# Tuning a nanobody against a Deefgea YceI family protein

The target is a YceI family protein from Deefgea, and the sequence used may cover just one domain of it.

Target sequence: MMFRSLIAASLLLIGSHAIAAQSLNTAKSQLNFTFKQMNTPVDGNFKNFTAKINFNPAKPETAKAEIIVDLASIDVGGPDGNGEAKKKAWFDIASNPKATFTATSVKALGGGQFETKGKLMIKGVSHDVAGKMTAKTVGNDLLLEGSIPVLRLQYKIGDGVWADTGTVADEVIVKYKLLLTGKAD

Starting nanobody (VHH): QVQLQESGGGLVQAGGSLRLSCAASGRTISKYFVGWYRQAPGKEREFVATILPGGGADYADSVKGRFTISRDNAKNTVYLQMNSLKPEDTAVYYCAANLNPNPFLIKSVNPSNAYWGQGTQVTVSS

Folding the sequences together gives this model.
Amino acid sequence: MMFRSLIAASLLLIGSHAIAAQSLNTAKSQLNFTFKQMNTPVDGNFKNFTAKINFNPAKPETAKAEIIVDLASIDVGGPDGNGEAKKKAWFDIASNPKATFTATSVKALGGGQFETKGKLMIKGVSHDVAGKMTAKTVGNDLLLEGSIPVLRLQYKIGDGVWADTGTVADEVIVKYKLLLTGKAD
Amino acid sequence: QVQLQESGGGLVQAGGSLRLSCAASGRTISKYFVGWYRQAPGKEREFVATILPGGGADYADSVKGRFTISRDNAKNTVYLQMNSLKPEDTAVYYCAANLNPNPFLIKSVNPSNAYWGQGTQVTVSS
């Protein structure tokens, strides 16, 4: 009965359906990284980031994502380490306060898995990155989980004496959990 | 398990030079991060220099260009060559060895899980 009436009076209520954009639940989202020093894991995270994401798992080719990271929110286990990570040899936040990721493609791999590609900019340097992601429904929300291998020296992160990959590995694994509320377009 | 003994301290006039030694025993320290730290009377201990296992060295800004850290693995010893000494360099100098420090904390005043020497006094007179 209601469906037959909506065709004739569709304009007043459709706006709330068509415009409900996805939002990042920051409190339940995480942006973590790990790398190795002398084969021992070193972990860190960023506490503050924003995202504009439109992702429909049924139409992954239409995906759009921009993630902006406040590099001053880095946490590597305490204030002394956090302070060092912000300096010129590492993230140099005085000159480069943000990192950005912009998705360029998302491709379904089957079984709720996706290949993600995009451009990552850190310290004014941009490079292509790729990783794998899963998407699953959690209640009314969409949880994206994935990882992206990043080569830190491409961005001059830990250069100078820290560029020795025998001491600090070049590869950094970025691991994320992004909880999205709302519906994709 | 690692014992460190500093030597080479003493009294020197401003503009002079000293070479400190950090001799290790108990284990080979070739794979350790080795640092020099100093503490002046009434002040907190501060970072001076570090040498990585691969031979790379880093310094506090206050000593760059004047001090050189080096490693002789055959002697199981790390050195601090101190040139153009100033009265402000007066302190007890300590070496510390750490197998796998957090890379963000090597320049900290309290590197965790380090083995420490007992210190050697450097006094720079004006």
């Amino acid at each position: 009965m209601m469906f037959r009436s909506l065709i004739a009076a569709s304009l007043l209520l459709i706006g709330s359906h068509a415009i409900a954009a996805q939002s990042l639940n920051t409190a339940k989202s995480q942006l973590n990284f790990t790398f190795k020093q002398m084969n021992t894991p070193v972990d860190g995270n960023f506490k503050n980031f924003t995202a504009k994401i439109n992702f429909n798992p049924a139409k992954p080719e239409t995906a759009k994502a921009e993630i902006i990271v406040d590099l001053a929110s880095i946490d590597v286990g305490g204030p002394d380490g956090n302070g060092e990570a912000k300096k010129k040899a590492w993230f140099d936040i005085a000159s480069n306060p943000k990192a950005t990721f912009t998705a360029t493609s998302v491709k379904a791999l089957g079984g709720g898995q996706f290949e993600t590609k995009g451009k990552l900019m850190i310290k004014g340097v941009s490079h292509d990155v790729a990783g794998k992601m899963t998407a699953k429904t959690v209640g009314n929300d969409l949880l994206l989980e994935g990882s992206i291998p990043v080569l830190r020296l491409q961005y001059k992160i830990g250069d100078g004496v820290w560029a020795d990959t025998g001491t600090v590995a070049d590869e950094v694994i970025v691991k994320y959990k992004l909880l999205l509320t709302g519906k994709a377009d | 398990q690692v014992q460190l003994q500093e030597s080479g301290g003493g009294l020197v006039q401003a503009g002079g030079s000293l070479r400190l030694s950090c001799a290790a025993s108990g284990r080979t320290i070739s794979k350790y991060f080795v640092g020099w730290y100093r503490q002046a009377p009434g002040k907190e201990r501060e970072f001076v220099a570090t040498i990585l296992p691969g031979g790379g060295a880093d310094y506090a800004d206050s000593v760059k260009g004047r001090f050189t850290i080096s490693r002789d693995n055959a002697k199981n010893t790390v050195y601090l060559q101190m040139n153009s000494l100033k009265p402000e360099d007066t302190a007890v100098y300590y070496c510390a060895a750490n197998l796998n420090p957090n890379p963000f904390l090597i320049k900290s005043v309290n590197p965790s899980n380090a083995y420490w020497g007992q210190g050697t006094q450097v006094t720079v007179s004006s």

The site on the target draws on strands (F35, Q37, T40, V42), helices (D80, G81, E84, A85, V161, W162) and loops (M38, V76, W90, D164, T167, V168). It mixes aromatic and aliphatic side chains with polar and acidic ones. Numbering runs sequentially along each chain and follows no antibody scheme.

All structures and outcomes here are computer predictions, with nothing measured in the lab. Each round makes changes to the baseline, meaning the best design so far, and is compared with it.

## CDR3 and the target's aromatic patch

Round 1 tries L52R + L105I. The nanobody's L52, in CDR2, rests on target W162, while L105, in CDR3, lies against target D80 and G81. The variant is predicted to bind far worse and is dropped. It has no reliable placement on the target, so its contacts cannot be read. A charged arginine may be a poor substitute for leucine against the tryptophan, or isoleucine's branch near the backbone may fit badly by the helix.

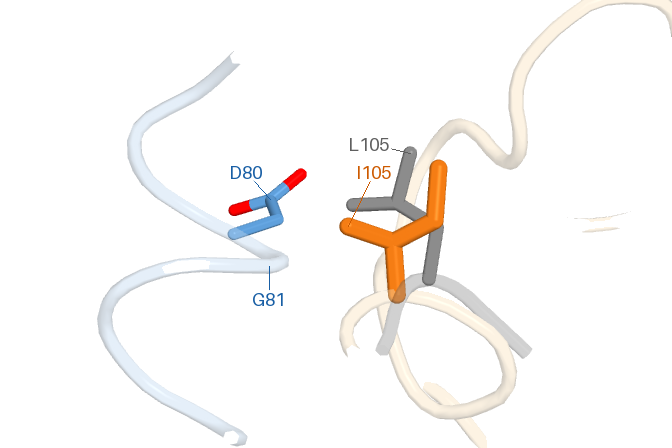
L105I beside target D80 and G81, with the old side chain in gray, the new one in orange and target residues in blue. In every panel, a dashed line is a polar contact in that particular model; some don't hold up in repeat predictions, and the text doesn't count them.

Round 2 makes P103M + F104Q in CDR3. P103 touches target F35, Q37, W90 and W162, and F104 sits among target F35, V76, G81, A85 and W90. Predicted binding is much worse, the bound arrangement is uncertain, and the baseline stays. A rigid ring and a broad nonpolar face both give way to flexible chains, one of them polar, which probably suits this largely hydrophobic patch poorly.

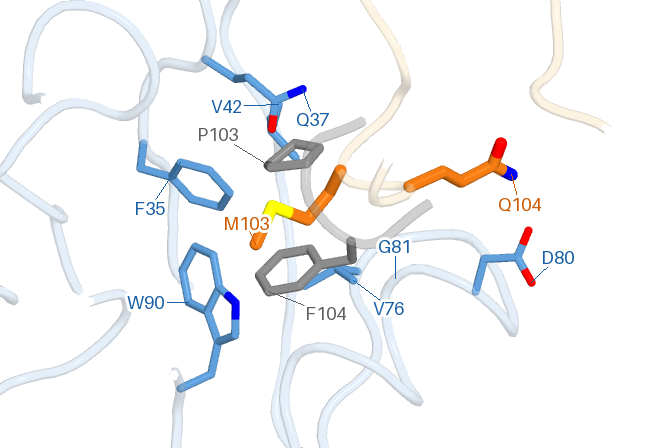
P103M and F104Q with target F35, Q37, V42, V76, D80, G81 and W90.

Round 3 tests P103Q alone, replacing the proline that meets target F35, Q37, W90 and W162. This design is predicted to bind worse and is set aside. No dependable contacts emerge, but a likely cost is burying glutamine's amide among aromatic rings, where it would have few hydrogen-bonding partners to replace water.

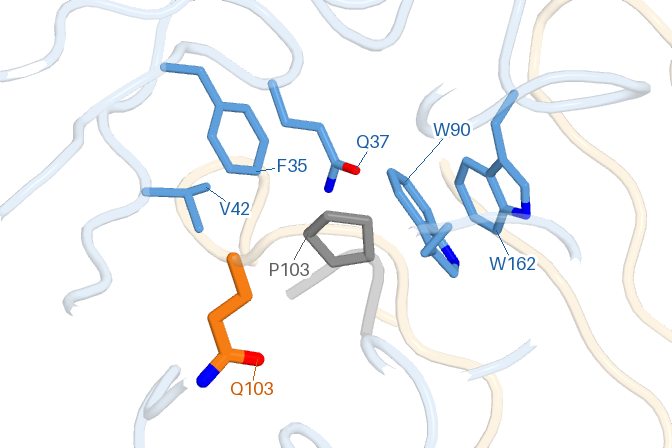
P103Q, overlaid on the earlier design's pose, with target F35, Q37, V42, W90 and W162.

## The flanks near target D80, Q37 and T40

Round 4 is S108T, at a CDR3 serine that leans on target D80. The variant is predicted to bind about as well as the baseline, so serine stays. Threonine makes the same contact. It keeps the hydroxyl, and its extra methyl apparently neither clashes nor adds anything useful.

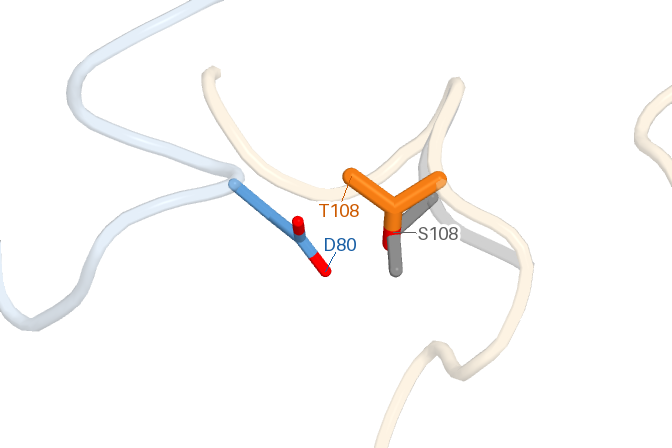
S108T next to target D80.

Round 5 combines F33Y + N102F. F33, in CDR1, contacts target Q37, W162 and T167, whereas N102, in CDR3, only grazes target Q37, V42 and V76. The pair is predicted to bind far worse and is discarded, with no trustworthy model of the complex. Tyrosine's hydroxyl could crowd a snug contact, or the new phenylalanine could lack room. A residue that makes little contact does not necessarily have a cavity beside it.

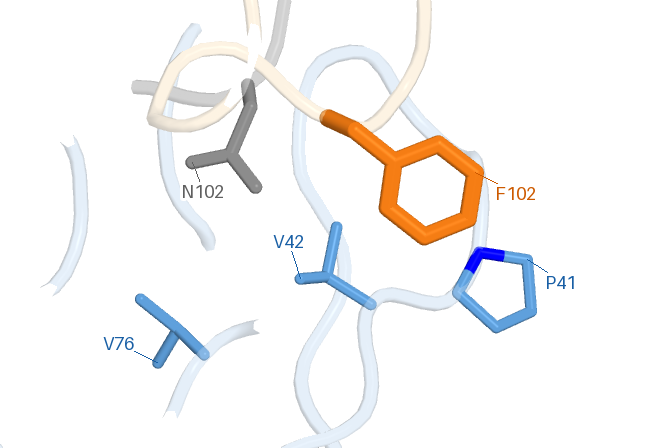
N102F near target P41, V42 and V76.

In round 6, N100F replaces a CDR3 asparagine that both touches target T40 and hydrogen-bonds to it. Binding is predicted to be worse, and asparagine is retained. The variant's position is unresolved, but a phenyl side chain cannot make that hydrogen bond, so the loss plausibly comes from trading a matched polar contact for bulk.

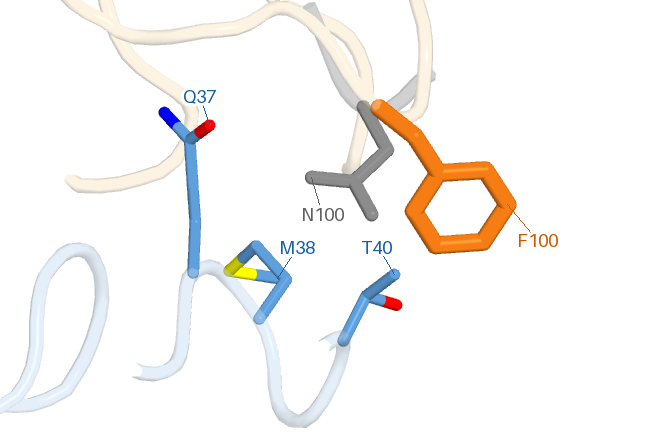
N100F with target Q37, M38 and T40.

## Around target W162 and the neighboring strands

Round 7 pairs L52N + I106A, at CDR2 and CDR3 positions that both press against target W162. The result is predicted to bind worse and is not kept. With no firm placement to inspect, the natural inference is that a polar asparagine and a short alanine cover the tryptophan less well than the original side chains. How the cost divides between them is unknown.

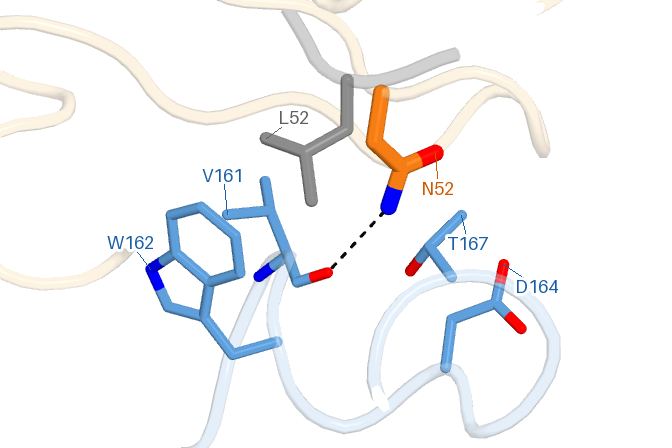
L52N with target V161, W162, D164 and T167.

Round 8 brings L52I + F104Y. L52 lies on target W162, and F104 nestles against target F35, V76, G81, A85 and W90. This variant is predicted to bind worse, leaving the baseline in place and offering no reliable contacts. Both swaps are chemically conservative, which suggests that at least one position is sensitive to fine detail: isoleucine moves a branch point, and tyrosine pushes a hydroxyl into mostly nonpolar surroundings.

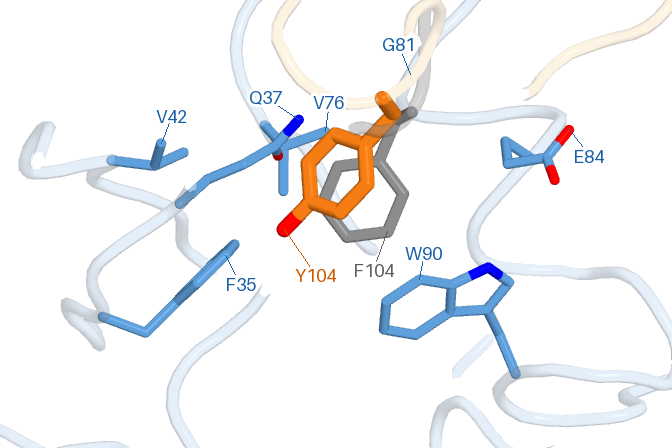
F104Y among target F35, Q37, V42, V76, G81, E84 and W90.

Round 9 tries P103W + L105H. The proline faces target F35, Q37, W90 and W162, and the leucine covers target D80 and G81. The prediction is worse binding, so neither change is carried forward. The geometry is too uncertain to interpret. Tryptophan may be too large for the space despite its hydrophobic surface, though the more polar histidine could also be responsible.

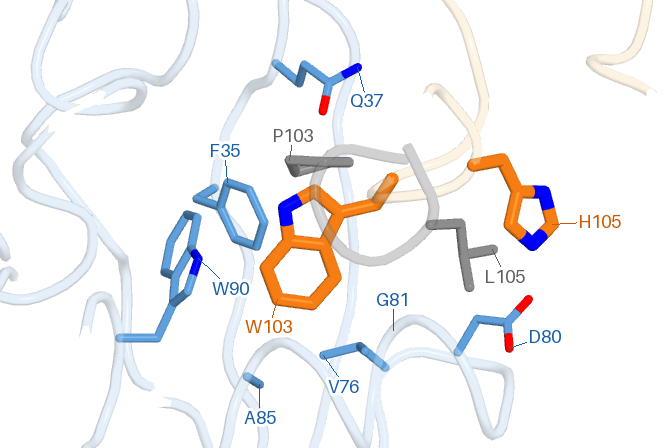
P103W and L105H with target F35, Q37, V76, D80, G81, A85 and W90.

Round 10 makes N100S + N102F. N100 holds the hydrogen bond to target T40, and N102 brushes target Q37, V42 and V76. The design is predicted to bind much worse, finds no convincing placement and is dropped. Serine may be too short to reach target T40. Both variants containing N102F fall steeply, which casts suspicion on it, although neither tests it alone.

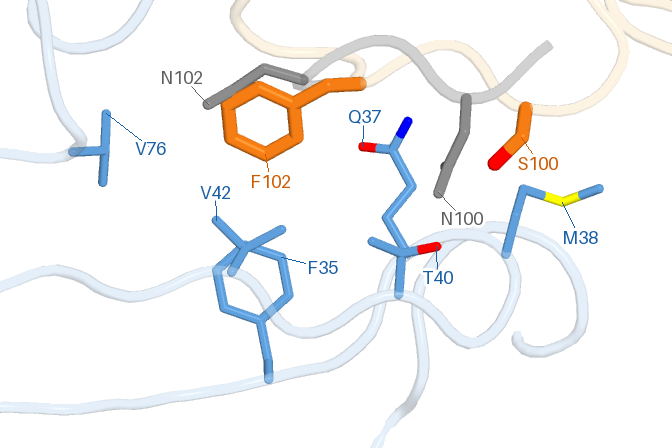
N100S and N102F with target F35, Q37, M38, T40, V42 and V76.

Round 11 combines P103V + I106V. P103 sits against target F35, Q37, W90 and W162, and I106 also touches that last tryptophan. The variant is predicted to bind better and becomes the baseline. V103 keeps the proline's partners, reaches target V168 and forms a backbone hydrogen bond to target Q37. V106 still meets target W162, while the nanobody's N100 loses its packing against target T40. Valine may suit position 103 because it is compact and nonpolar and, unlike proline, has a backbone NH. Methionine, glutamine and tryptophan have that NH too, so shape presumably matters as well. This round alone cannot separate the two changes.

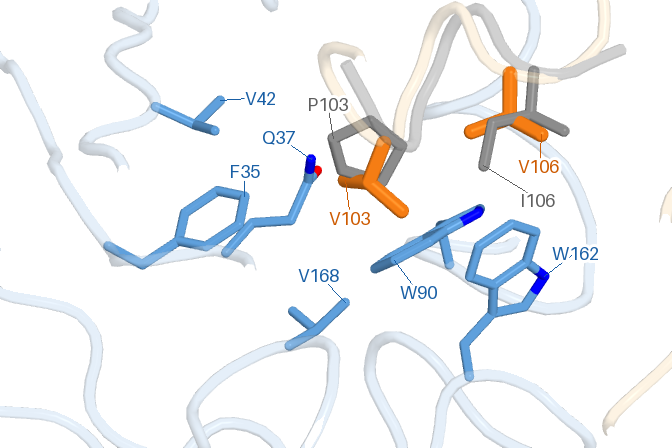
P103V and I106V with target F35, Q37, V42, W90, W162 and V168.

## CDR1 and CDR3 beside target M38 and Q37

Round 12 is K31N, at a CDR1 lysine that only skims target M38. Predicted binding is better, and the change joins the baseline. N31 makes no consistent contact with the target, so the contacts do not explain the gain.

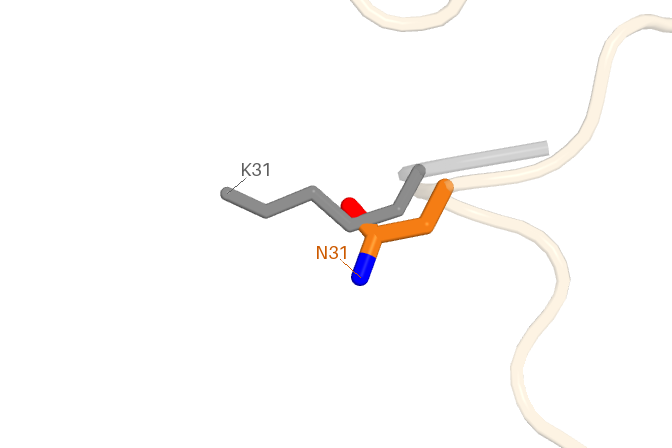
K31N, with no target residue near enough to draw.

Round 13 makes V103P. In the current baseline, the valine lies against target F35, W90, W162 and V168, and its backbone hydrogen-bonds to target Q37. The reversion is predicted to bind worse, so valine stays. Proline touches all of those residues plus target V42, and the nanobody's F33 picks up contact with target Q37, but the hydrogen bond from position 103 disappears. This isolates a benefit of valine over proline, and suggests that the backbone bond is worth more than the extra packing. Whether I106V helps remains open.

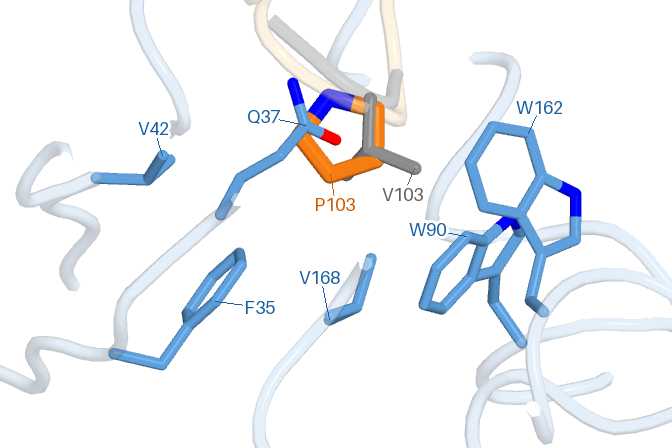
V103P with target F35, Q37, V42, W90, W162 and V168.

## CDR2 and the C-terminal side of CDR3

Round 14 pairs G54S + P111L. G54, in CDR2, is in marginal contact with target D164, and P111, in CDR3, has no regular target partner. The pair is predicted to bind better, and both changes are kept. S54 only brushes target D164 and T167, and L111 still has no lasting contact. Elsewhere, the nanobody's F33 now rests on target M38 and its N110 hydrogen-bonds to target D80. The benefit may therefore be indirect, through a shift in how the loops sit, and cannot be assigned to either change alone.

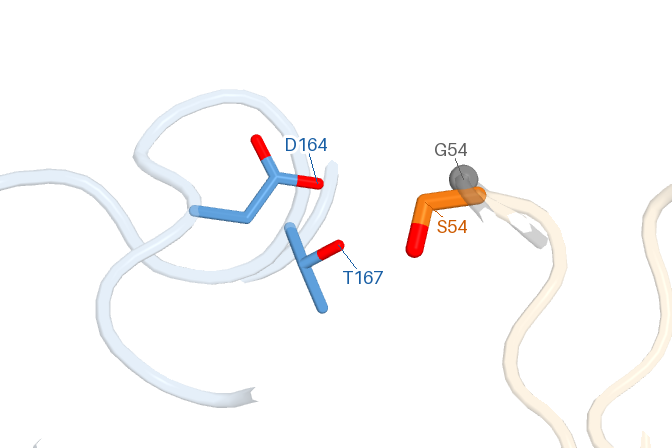
G54S near target D164 and T167.

Round 15 tests V109T, at a CDR3 valine with no persistent target contact. Predicted binding is essentially unchanged, and the baseline keeps valine. Threonine does not engage the target either. The hydrogen bond from neighboring N110 to target D80 is lost, which hints that this bond contributes little by itself.

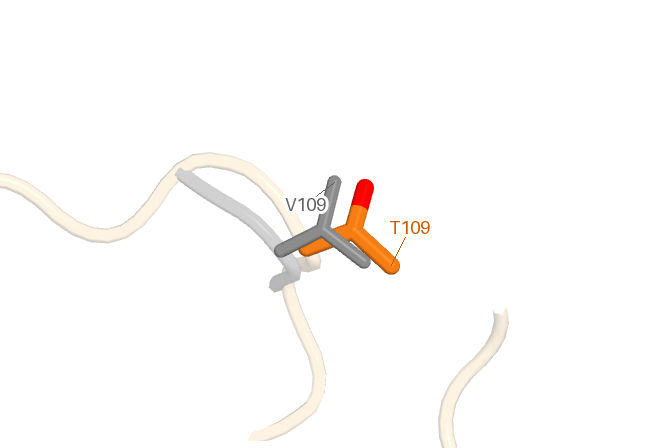
V109T, with no target residue close enough to show.

Round 16 tries P53V + N110K. P53, in CDR2, rests on target M38, and N110 hydrogen-bonds to target D80. The variant is predicted to bind worse and is not adopted. V53 still contacts target M38, and the nanobody's S54 gains a hydrogen bond to target D164, but K110 hardly reaches target D80. Placing a positive charge near an acid evidently does not guarantee a salt bridge. Since round 15 loses the N110 bond without a clear cost, likelier causes are the loss of proline's rigidity in CDR2 or an awkward fit for lysine.

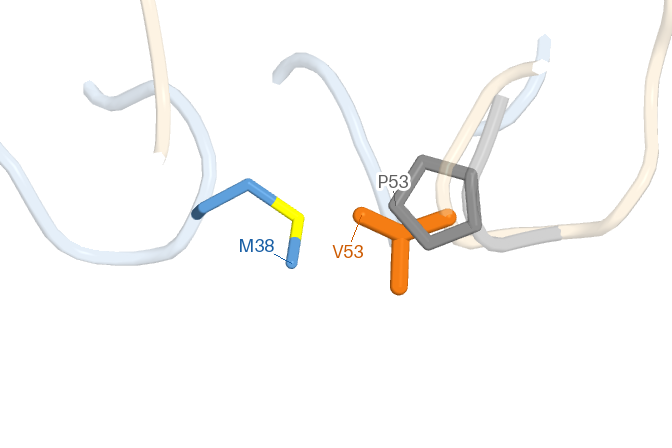
P53V against target M38.

## The whole interface

The best design carries K31N + G54S + P103V + I106V + P111L. It is predicted to bind far better than the starting nanobody, with moderate confidence in the modelled interface.

Final sequence: QVQLQESGGGLVQAGGSLRLSCAASGRTISNYFVGWYRQAPGKEREFVATILPSGGADYADSVKGRFTISRDNAKNTVYLQMNSLKPEDTAVYYCAANLNPNVFLVKSVNLSNAYWGQGTQVTVSS

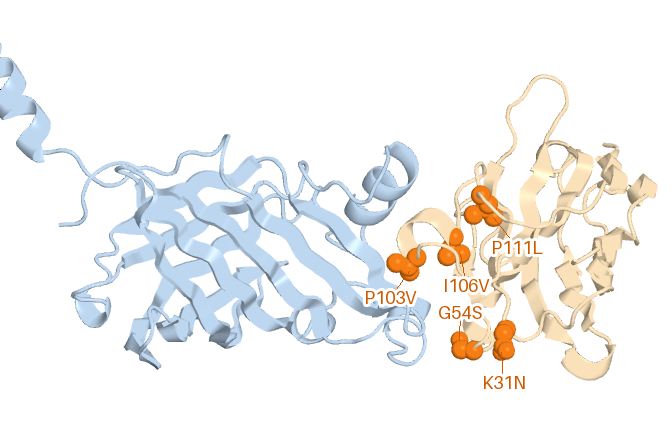
The whole final complex, with the target in pale blue, the nanobody in pale orange and side chains that differ from the start as orange spheres.

The predictions favor a binder that fits closely shaped nonpolar side chains against target F35, W90 and W162. On the nanobody, that means a compact valine at 103, with its backbone bonded to target Q37, and a phenylalanine at 104 extending toward target V76, G81 and A85. The binder's F33, L52 and V106 surround target W162, while its F33 and P53 cover target M38 and its L105 lies against target D80.

Around that core, the favored design places polar groups where they have partners. The binder's N100 hydrogen-bonds to target T40, and its P101 backbone to target Q37. Its K107 forms a salt bridge with target E84, though that lysine is never varied, and its S108 and N110 hydrogen-bond to target D80. Threonine is tolerated at binder positions 108 and 109.

The clearest things to avoid in the binder are glutamine or proline at 103 and phenylalanine at 100. With less certainty, because they appear only in pairs, the predictions also disfavor bulky residues at 102 or 103, polar or charged replacements at 52, and added polarity at 33 or 104.